Client: The target is a prepilin-type cleavage/methylation domain-containing protein from Pseudomonadota.

Target sequence: MLDLFSVLYASYLLVTPVQGSVAAYQAQQARSELATAEQVARAIGDDIGAYYLLNKRIPADLKQAGYSKPLPDMIDSVQIRERDGILRVNMKDERFAGGGLIFNPSLTEGGSIQWRCSGVRLPWYWLPASCQAYRPATQPGAATP

Starting minibinder: NPLTFDEIQWLVYQAYKQRVANANPDDEDAGDGGFSSEELKAFREFYKANRPEFEKLAEESESEEELYERLLA

Folding the sequences together gives this model.
Amino acid sequence: MLDLFSVLYASYLLVTPVQGSVAAYQAQQARSELATAEQVARAIGDDIGAYYLLNKRIPADLKQAGYSKPLPDMIDSVQIRERDGILRVNMKDERFAGGGLIFNPSLTEGGSIQWRCSGVRLPWYWLPASCQAYRPATQPGAATP
Amino acid sequence: NPLTFDEIQWLVYQAYKQRVANANPDDEDAGDGGFSSEELKAFREFYKANRPEFEKLAEESESEEELYERLLA
Repeated sequence: MLDLFSVLYASYLLVTPVQGSVAAYQAQQARSELATAEQVARAIGDDIGAYYLLNKRIPADLKQAGYSKPLPDMIDSVQIRERDGILRVNMKDERFAGGGLIFNPSLTEGGSIQWRCSGVRLPWYWLPASCQAYRPATQPGAATP
Repeated sequence: NPLTFDEIQWLVYQAYKQRVANANPDDEDAGDGGFSSEELKAFREFYKANRPEFEKLAEESESEEELYERLLA
């Protein structure tokens, strides 16, 4: 059993801060920037997929993938991890604290790359819905067949 | 609507990942996206052992975001 959650639960009971309107504004800004970062990353992922179809290997960087557009200002870097093809998107703003988006590749039956988005070091509710990996589907309460 | 077992577990898992990342500030990969099968087994046992407390906290919370923030604080 991990002691972190025991400490977290006890610390929660002792802490009294209430989130204010500044926190809500920061969350909305974070969501906006991450949504843009996802769109950019998926465009990069398309170029990686096209490269892979032709060359049967993962490109080493964005230039080799054929992606030449400048990155938007909120993105610090985009890295392709050579060993597994994971695409890591690092955000500039300090509120992200070195976190960002992770894109995990998988091959479709047609040989193209499909990307699963998730967050690293980020609150889940800042993430686009498409980056909330494995989140259970919400049921409306009606009986299902 | 009350949070289901799967929704509470998913939120607890998200908070756990964040806690691992926070506890390891020099490791940029800490808490990223996935755990080994051993770590995932440990998490499931941890969740099972504390399920009534997580469910009680979920009942006291008005939203998924509130529950998550309480788990982190």

Consultant: Every structure and outcome here comes from computational prediction, not from an assay.

Client: What happens on changing the binder's arginine 19 to tryptophan? The arginine sits in helix 1, against the target's Leu4.

Consultant: The change is predicted to be neutral. The binder shifts, and Trp19 lies against the target's Phe5, Ser6 and Tyr9, apparently trading one contact patch for another of similar worth. The starting design remains the parent.

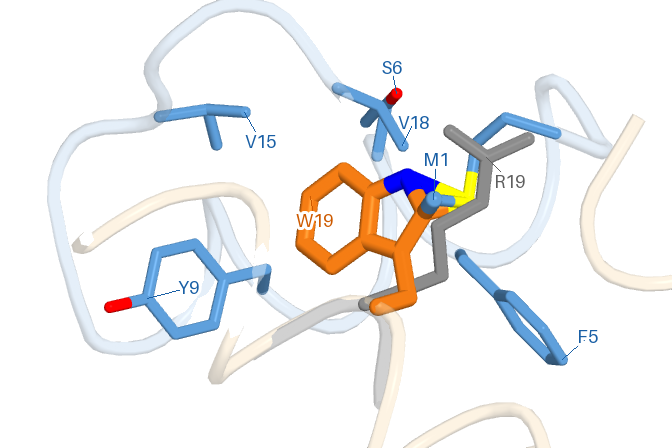
Arginine 19 to tryptophan near the target's Phe5, Ser6 and Tyr9, with the old binder laid onto the new pose, the old side chain gray, the new one orange and target residues blue. In every panel, a dashed line is a polar contact in that particular model; a bond that most other predictions lack is treated as absent in the text.

Client: What about aspartate 27 to tyrosine together with glutamate 64 to valine? The backbone of Asp27, in a loop, hydrogen-bonds to the target's Arg121. Glu64, in helix 4, touches the target's Trp124 and forms a salt bridge with Arg135.

Consultant: This mutant ranks lower, and its placement on the target is uncertain. Valine cannot keep the salt bridge, which may matter, but the two changes cannot be judged separately.

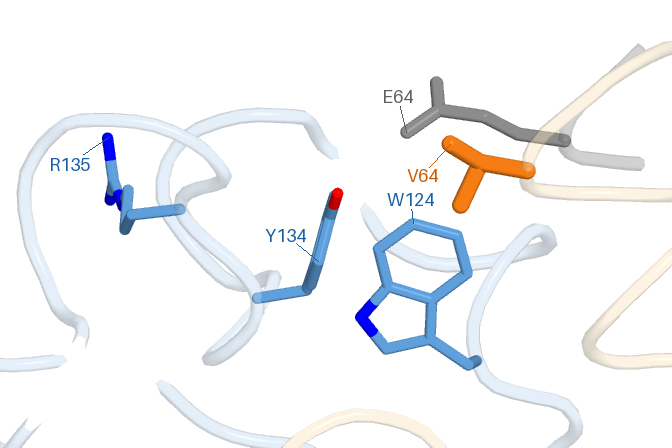
Glutamate 64 to valine, with the target's Trp124, Tyr134 and Arg135.

Client: And tryptophan 10 to glutamate? From helix 1, it contacts the target's Trp124, Gln132, Arg135 and Pro136, and hydrogen-bonds to the backbone of Ala133.

Consultant: The modelled interface deteriorates, leaving no reliable docking arrangement. Glutamate has neither the broad ring surface nor the ring NH that donates a hydrogen bond. A negative charge near the target's Arg135 seems a poor substitute for them.

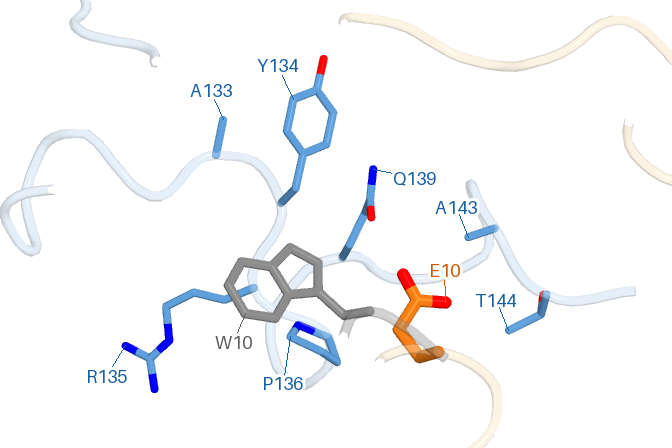
Tryptophan 10 to glutamate, beside the target's Ala133, Tyr134, Arg135 and Pro136.

Client: How does aspartate 32 to tryptophan fare? The aspartate, in helix 2, only grazes the target's Val120.

Consultant: It outperforms the parent in silico. The binder repositions, with Trp32 resting on Arg88, Ile102 and Val120 in the target's strands, while the binder's Trp10 picks up the target's Tyr134. A large ring probably suits these nonpolar side chains and the arginine's hydrocarbon stem better than a small carboxylate does. This mutant becomes the parent.

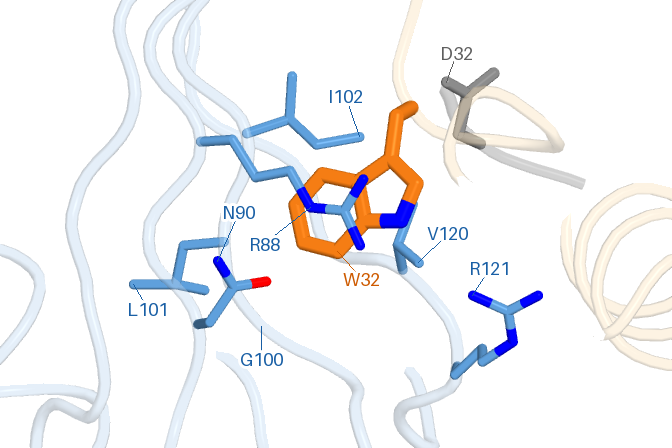
Aspartate 32 to tryptophan, among the target's Arg88, Ile102 and Val120.

Client: What of leucine 71 to glutamine, in helix 4? The leucine has no persistent contact with the target.

Consultant: That brings a large predicted loss, and the binder cannot be placed with confidence. Target contacts don't explain it. Leu71 may help hold the binder's helices together, a job a polar amide would do poorly.

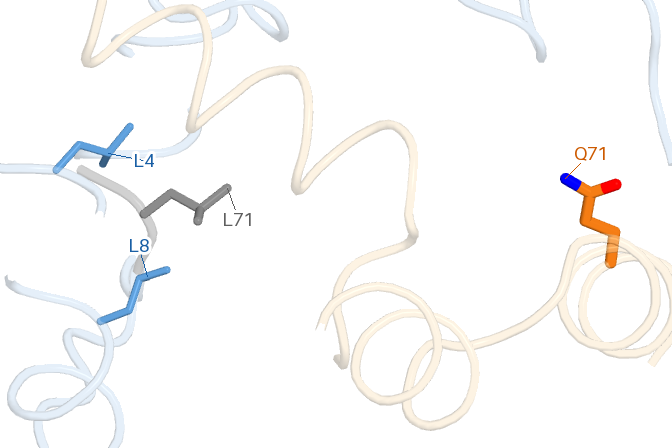
Leucine 71 to glutamine, laid onto the parent's pose, with the target's Leu4 and Leu8.

Client: Suppose we change glutamate 69 to glycine. This helix 4 residue hydrogen-bonds to the target's Tyr125.

Consultant: The mutant underperforms in silico, with its docking left in doubt. Glycine removes the side chain that accepts the hydrogen bond and can also loosen a helix, so either effect could contribute.

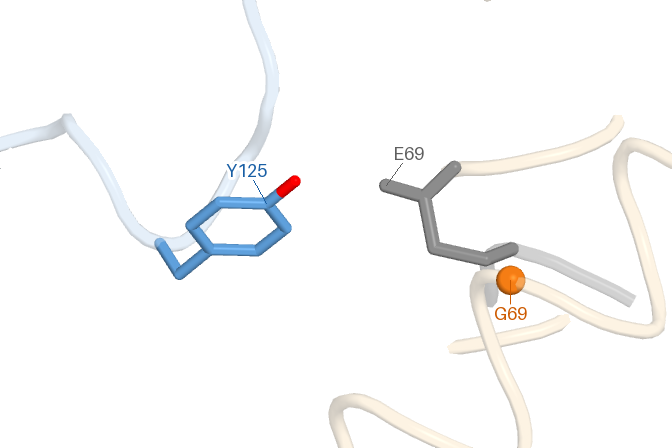
Glutamate 69 to glycine, next to the target's Tyr125.

Client: And phenylalanine 54 to methionine, in helix 3? It touches the target's Phe5 in the starting design but has no stable partner on the target in the current parent.

Consultant: The ranking is essentially unchanged. Met54 also makes no lasting target contact, and the binder's Trp10 loses touch with the target's Tyr134. Another hydrophobic side chain seems acceptable here, but the parent keeps Phe54.

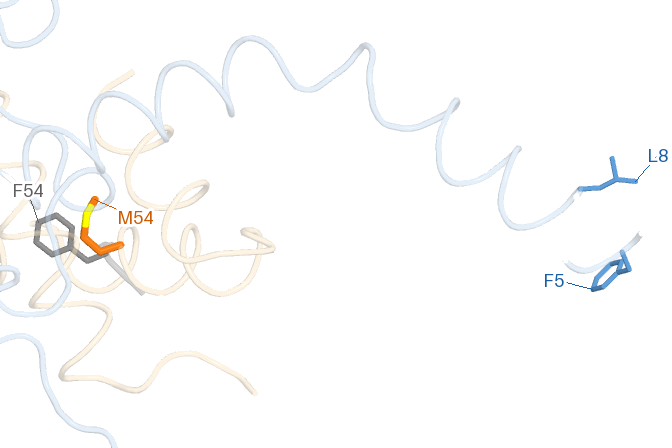
Phenylalanine 54 to methionine, with the target's Phe5 and Leu8.

Client: What does glutamate 69 to alanine do, given that same hydrogen bond to the target's Tyr125?

Consultant: It is predicted to be deleterious, and no dependable binding geometry emerges. Alanine favors helices, so glycine's flexibility is unlikely to be the whole explanation for the earlier result. Both mutants lack the carboxylate that reaches the tyrosine, which is the likelier cause.

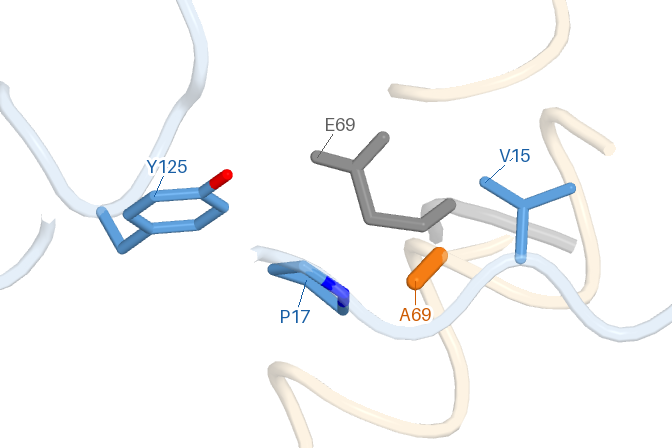
Glutamate 69 to alanine, with the target's Val15, Pro17 and Tyr125.

Client: How about tyrosine 68 to tryptophan? Tyr68, also in helix 4, nestles against the target's Pro123, Trp124 and Tyr125.

Consultant: Tryptophan ranks lower, and the binder's position becomes unclear. Being aromatic is apparently not enough: the larger double ring may fit poorly where tyrosine lies.

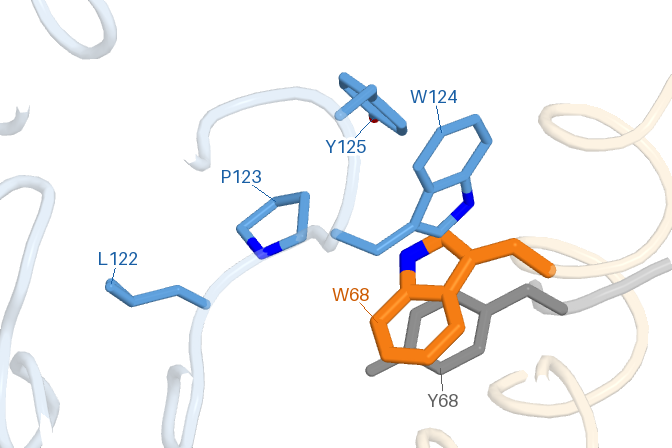
Tyrosine 68 to tryptophan, by the target's Leu122, Pro123, Trp124 and Tyr125.

Client: And tyrosine 68 to leucine, facing those same target residues?

Consultant: The modelled interface deteriorates sharply, with no trustworthy arrangement of the complex. Leucine is hydrophobic but shorter and branched. It probably cannot replace a flat ring against the target's proline and aromatic side chains.

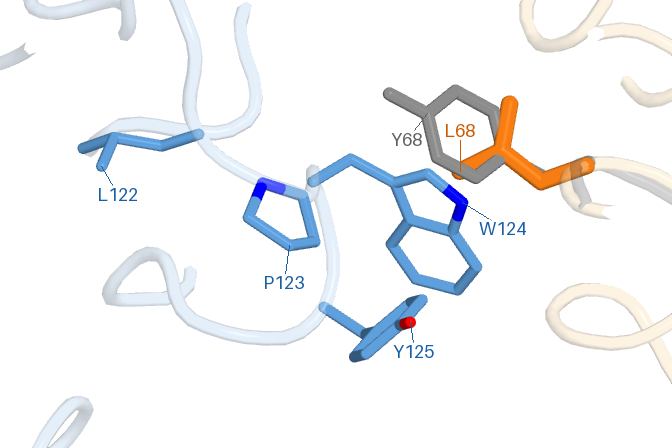
Tyrosine 68 to leucine, laid onto the parent's pose, with the target's Pro123, Trp124 and Tyr125.

Client: What about tryptophan 32 to isoleucine? In the parent, the ring covers the target's Arg88, Ile102 and Val120.

Consultant: This one ranks about level with the parent. The binder shifts, and Ile32 keeps the target's Ile102 and Val120 while giving up Arg88. Taken with the aspartate comparison, that suggests nonpolar character matters more here than a ring does. Trp32 stays.

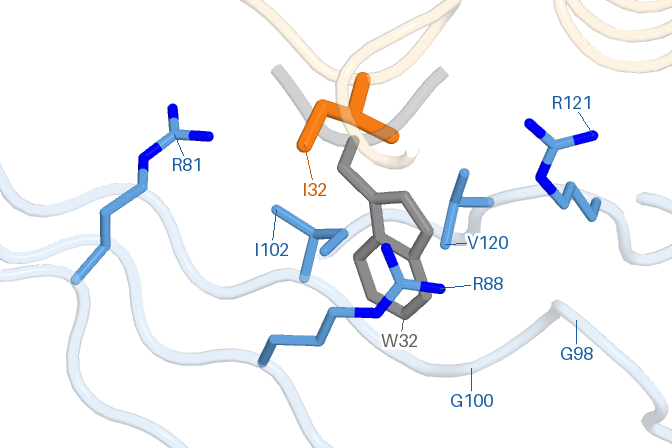
Tryptophan 32 to isoleucine, near the target's Arg88, Ile102 and Val120.

Client: What happens with tyrosine 68 to arginine, where the ring meets the target's Pro123, Trp124 and Tyr125?

Consultant: It is predicted to be strongly deleterious, and where the binder sits is unresolved. Arginine can stack on aromatic rings, but a flexible, charged chain seems ill suited to this patch. Since tryptophan costs less than leucine or arginine, the site appears to prefer an aromatic ring, ideally of tyrosine's size.

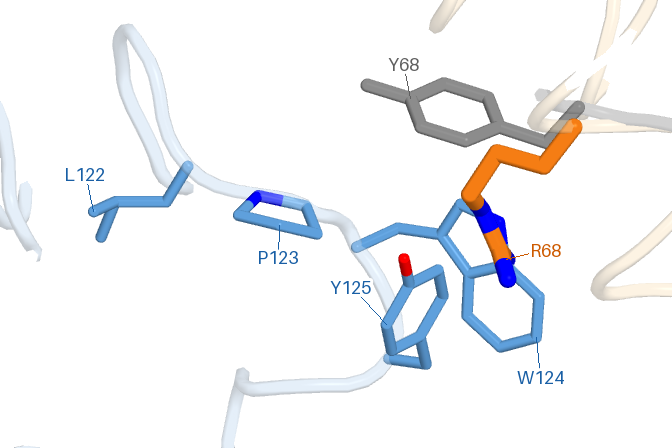
Tyrosine 68 to arginine, laid onto the parent's pose, with the target's Pro123, Trp124 and Tyr125.

Client: And threonine 4 to isoleucine? It lies in the loop before helix 1, without any regular target contact.

Consultant: The result is a predicted loss. Ile4 reaches the target's Tyr134 and Pro136, and the binder's Phe5 settles against Tyr134 and forms a backbone-to-backbone hydrogen bond with it. However, the binder's Asp6 leaves the target's Pro136, its Tyr68 leaves Pro123, and its Gln18 loses a hydrogen bond to the Leu122 backbone. The new contacts at the edge seem to cost more valuable ones elsewhere.

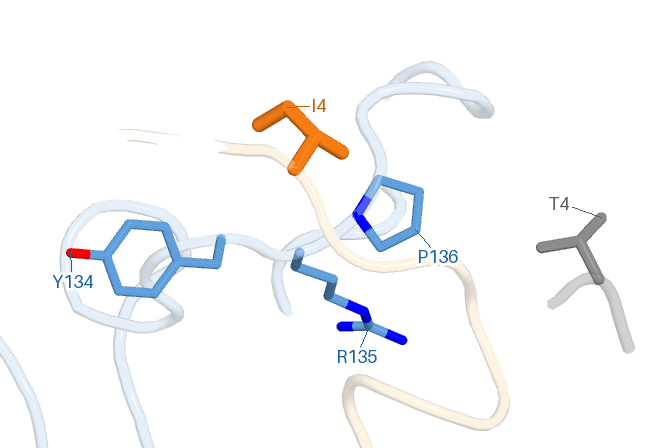
Threonine 4 to isoleucine, with the old binder laid onto the new pose, beside the target's Tyr134, Arg135 and Pro136.

Client: How does glycine 31 to glutamine do? The glycine, in helix 2, just brushes the target's Ile102 and Val120.

Consultant: The modelled interface improves greatly. The binder moves, and Gln31 makes a backbone hydrogen bond with the target's Arg88 and also hydrogen-bonds to Arg121. The binder's Glu28 now lies against the target's Arg81 and forms salt bridges with it and Arg83. In exchange, the binder's Asp29 loses its salt bridge to Arg81, Trp32 leaves the target's Ile102, and Trp10 leaves Tyr134.

Glutamine offers a polar group to this arginine-rich surface and may steady the helix better than glycine, so the gain probably reflects the whole rearrangement. This mutant is the new parent.

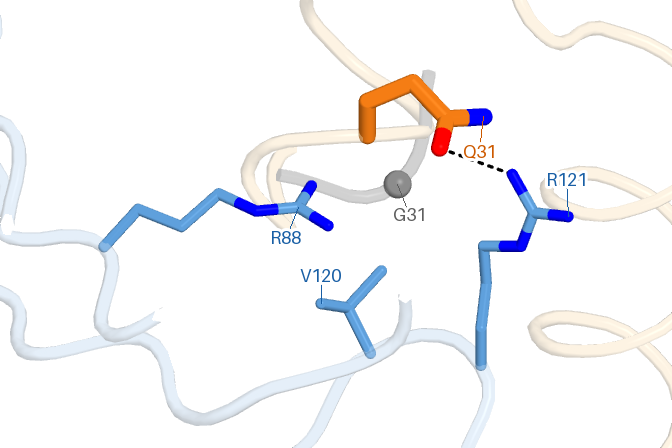
Glycine 31 to glutamine, with the target's Arg88, Val120 and Arg121.

Client: What about glutamine 18 to tyrosine along with alanine 21 to tyrosine? Both sit in helix 1 and touch the target's Arg121.

Consultant: Together they are predicted to be beneficial. Tyr18 lies against the target's Arg121 and Leu122, and Tyr21 against Val120 and Arg121. The binder's Trp32 also gains the target's Leu87, while Glu28 keeps its salt bridges but fits less snugly against Arg81. Aromatic rings plausibly suit an arginine flanked by nonpolar residues, though neither tyrosine can be credited alone. Both are carried into the parent.

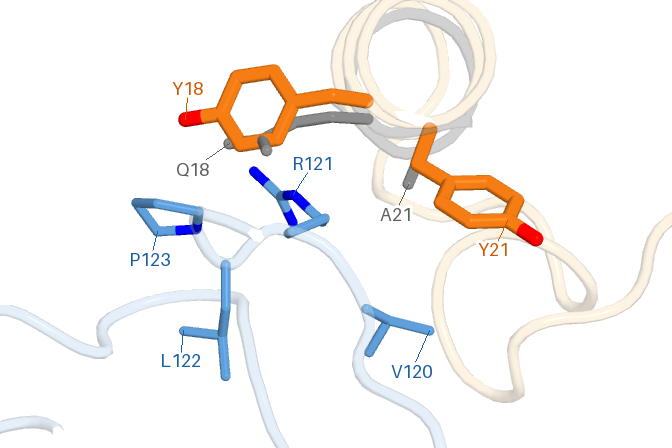
Glutamine 18 to tyrosine and alanine 21 to tyrosine, along the target's Val120, Arg121, Leu122 and Pro123.

Client: And aspartate 6 to glutamine with alanine 30 to arginine? Asp6, in helix 1, rests on the target's Pro136. Ala30, in helix 2, only skims the target's Arg88, Val120 and Arg121.

Consultant: The pair ranks far lower. The binder shifts, with Gln6 still on the target's Pro136 and Arg30 making only glancing contact with Val120 and Arg121. The binder's Glu7 loses the target's Pro136, Asn22 loses its hydrogen bond to Arg121, and Trp32 loses Leu87. Added positive charge near the target's arginines may be responsible, but neither change is examined alone.

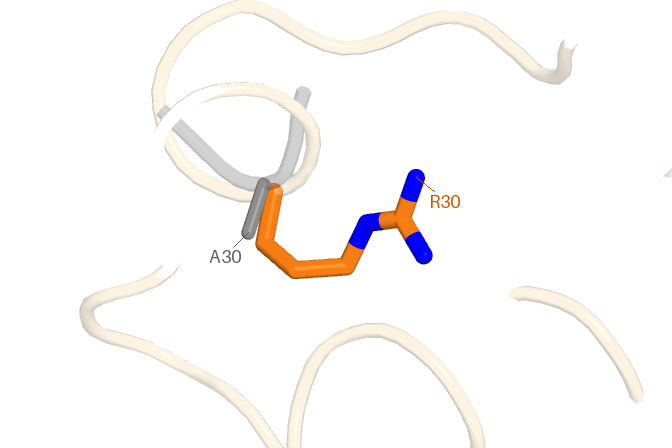
Alanine 30 to arginine, with no target residue close enough to be drawn.

Client: Which design is best overall?

Consultant: The one combining aspartate 32 to tryptophan, glycine 31 to glutamine, glutamine 18 to tyrosine and alanine 21 to tyrosine. It ranks far above the starting design, and its interface is predicted with confidence.

Final sequence: NPLTFDEIQWLVYQAYKYRVYNANPDDEDAQWGGFSSEELKAFREFYKANRPEFEKLAEESESEEELYERLLA

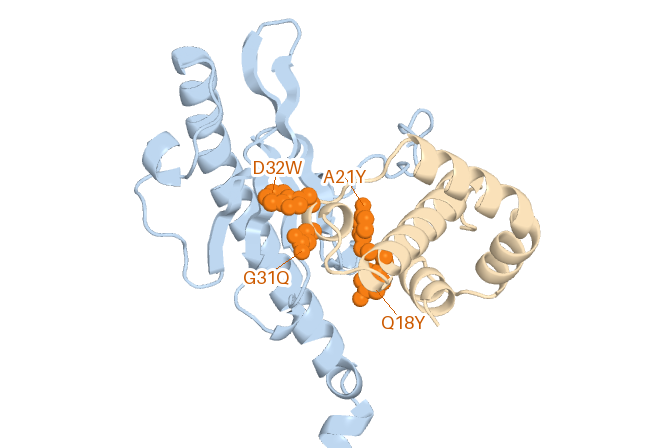
The whole final complex, with the target pale blue, the binder pale orange and side chains that differ from the start as orange spheres.

Client: So what does this target want from a binder?

Consultant: The predictions favor covering the target's Pro123, Trp124 and Tyr125 and the nearby loop through Pro136. On the binder, that means tryptophan at 10, tyrosine at 68 and glutamate at 69, with Leu11, Gln14, Glu64 and Glu65 also surrounding the target's Trp124, and Glu64 pairing with Arg135.

Along the target's strands and Arg121, they favor a hydrophobic binder residue at 32, glutamine at 31 and tyrosines at 18 and 21 as a pair. The binder's acidic Glu28 complements the target's Arg81 and Arg83.

They argue against glutamate at binder position 10, replacing Tyr68, trimming Glu69, or putting polar glutamine at 71, even though that position makes no lasting target contact. Arginine at 30 is suspect, although it appears only alongside another change. Extra contacts, like those from isoleucine at 4, are not favored when they displace the established interface.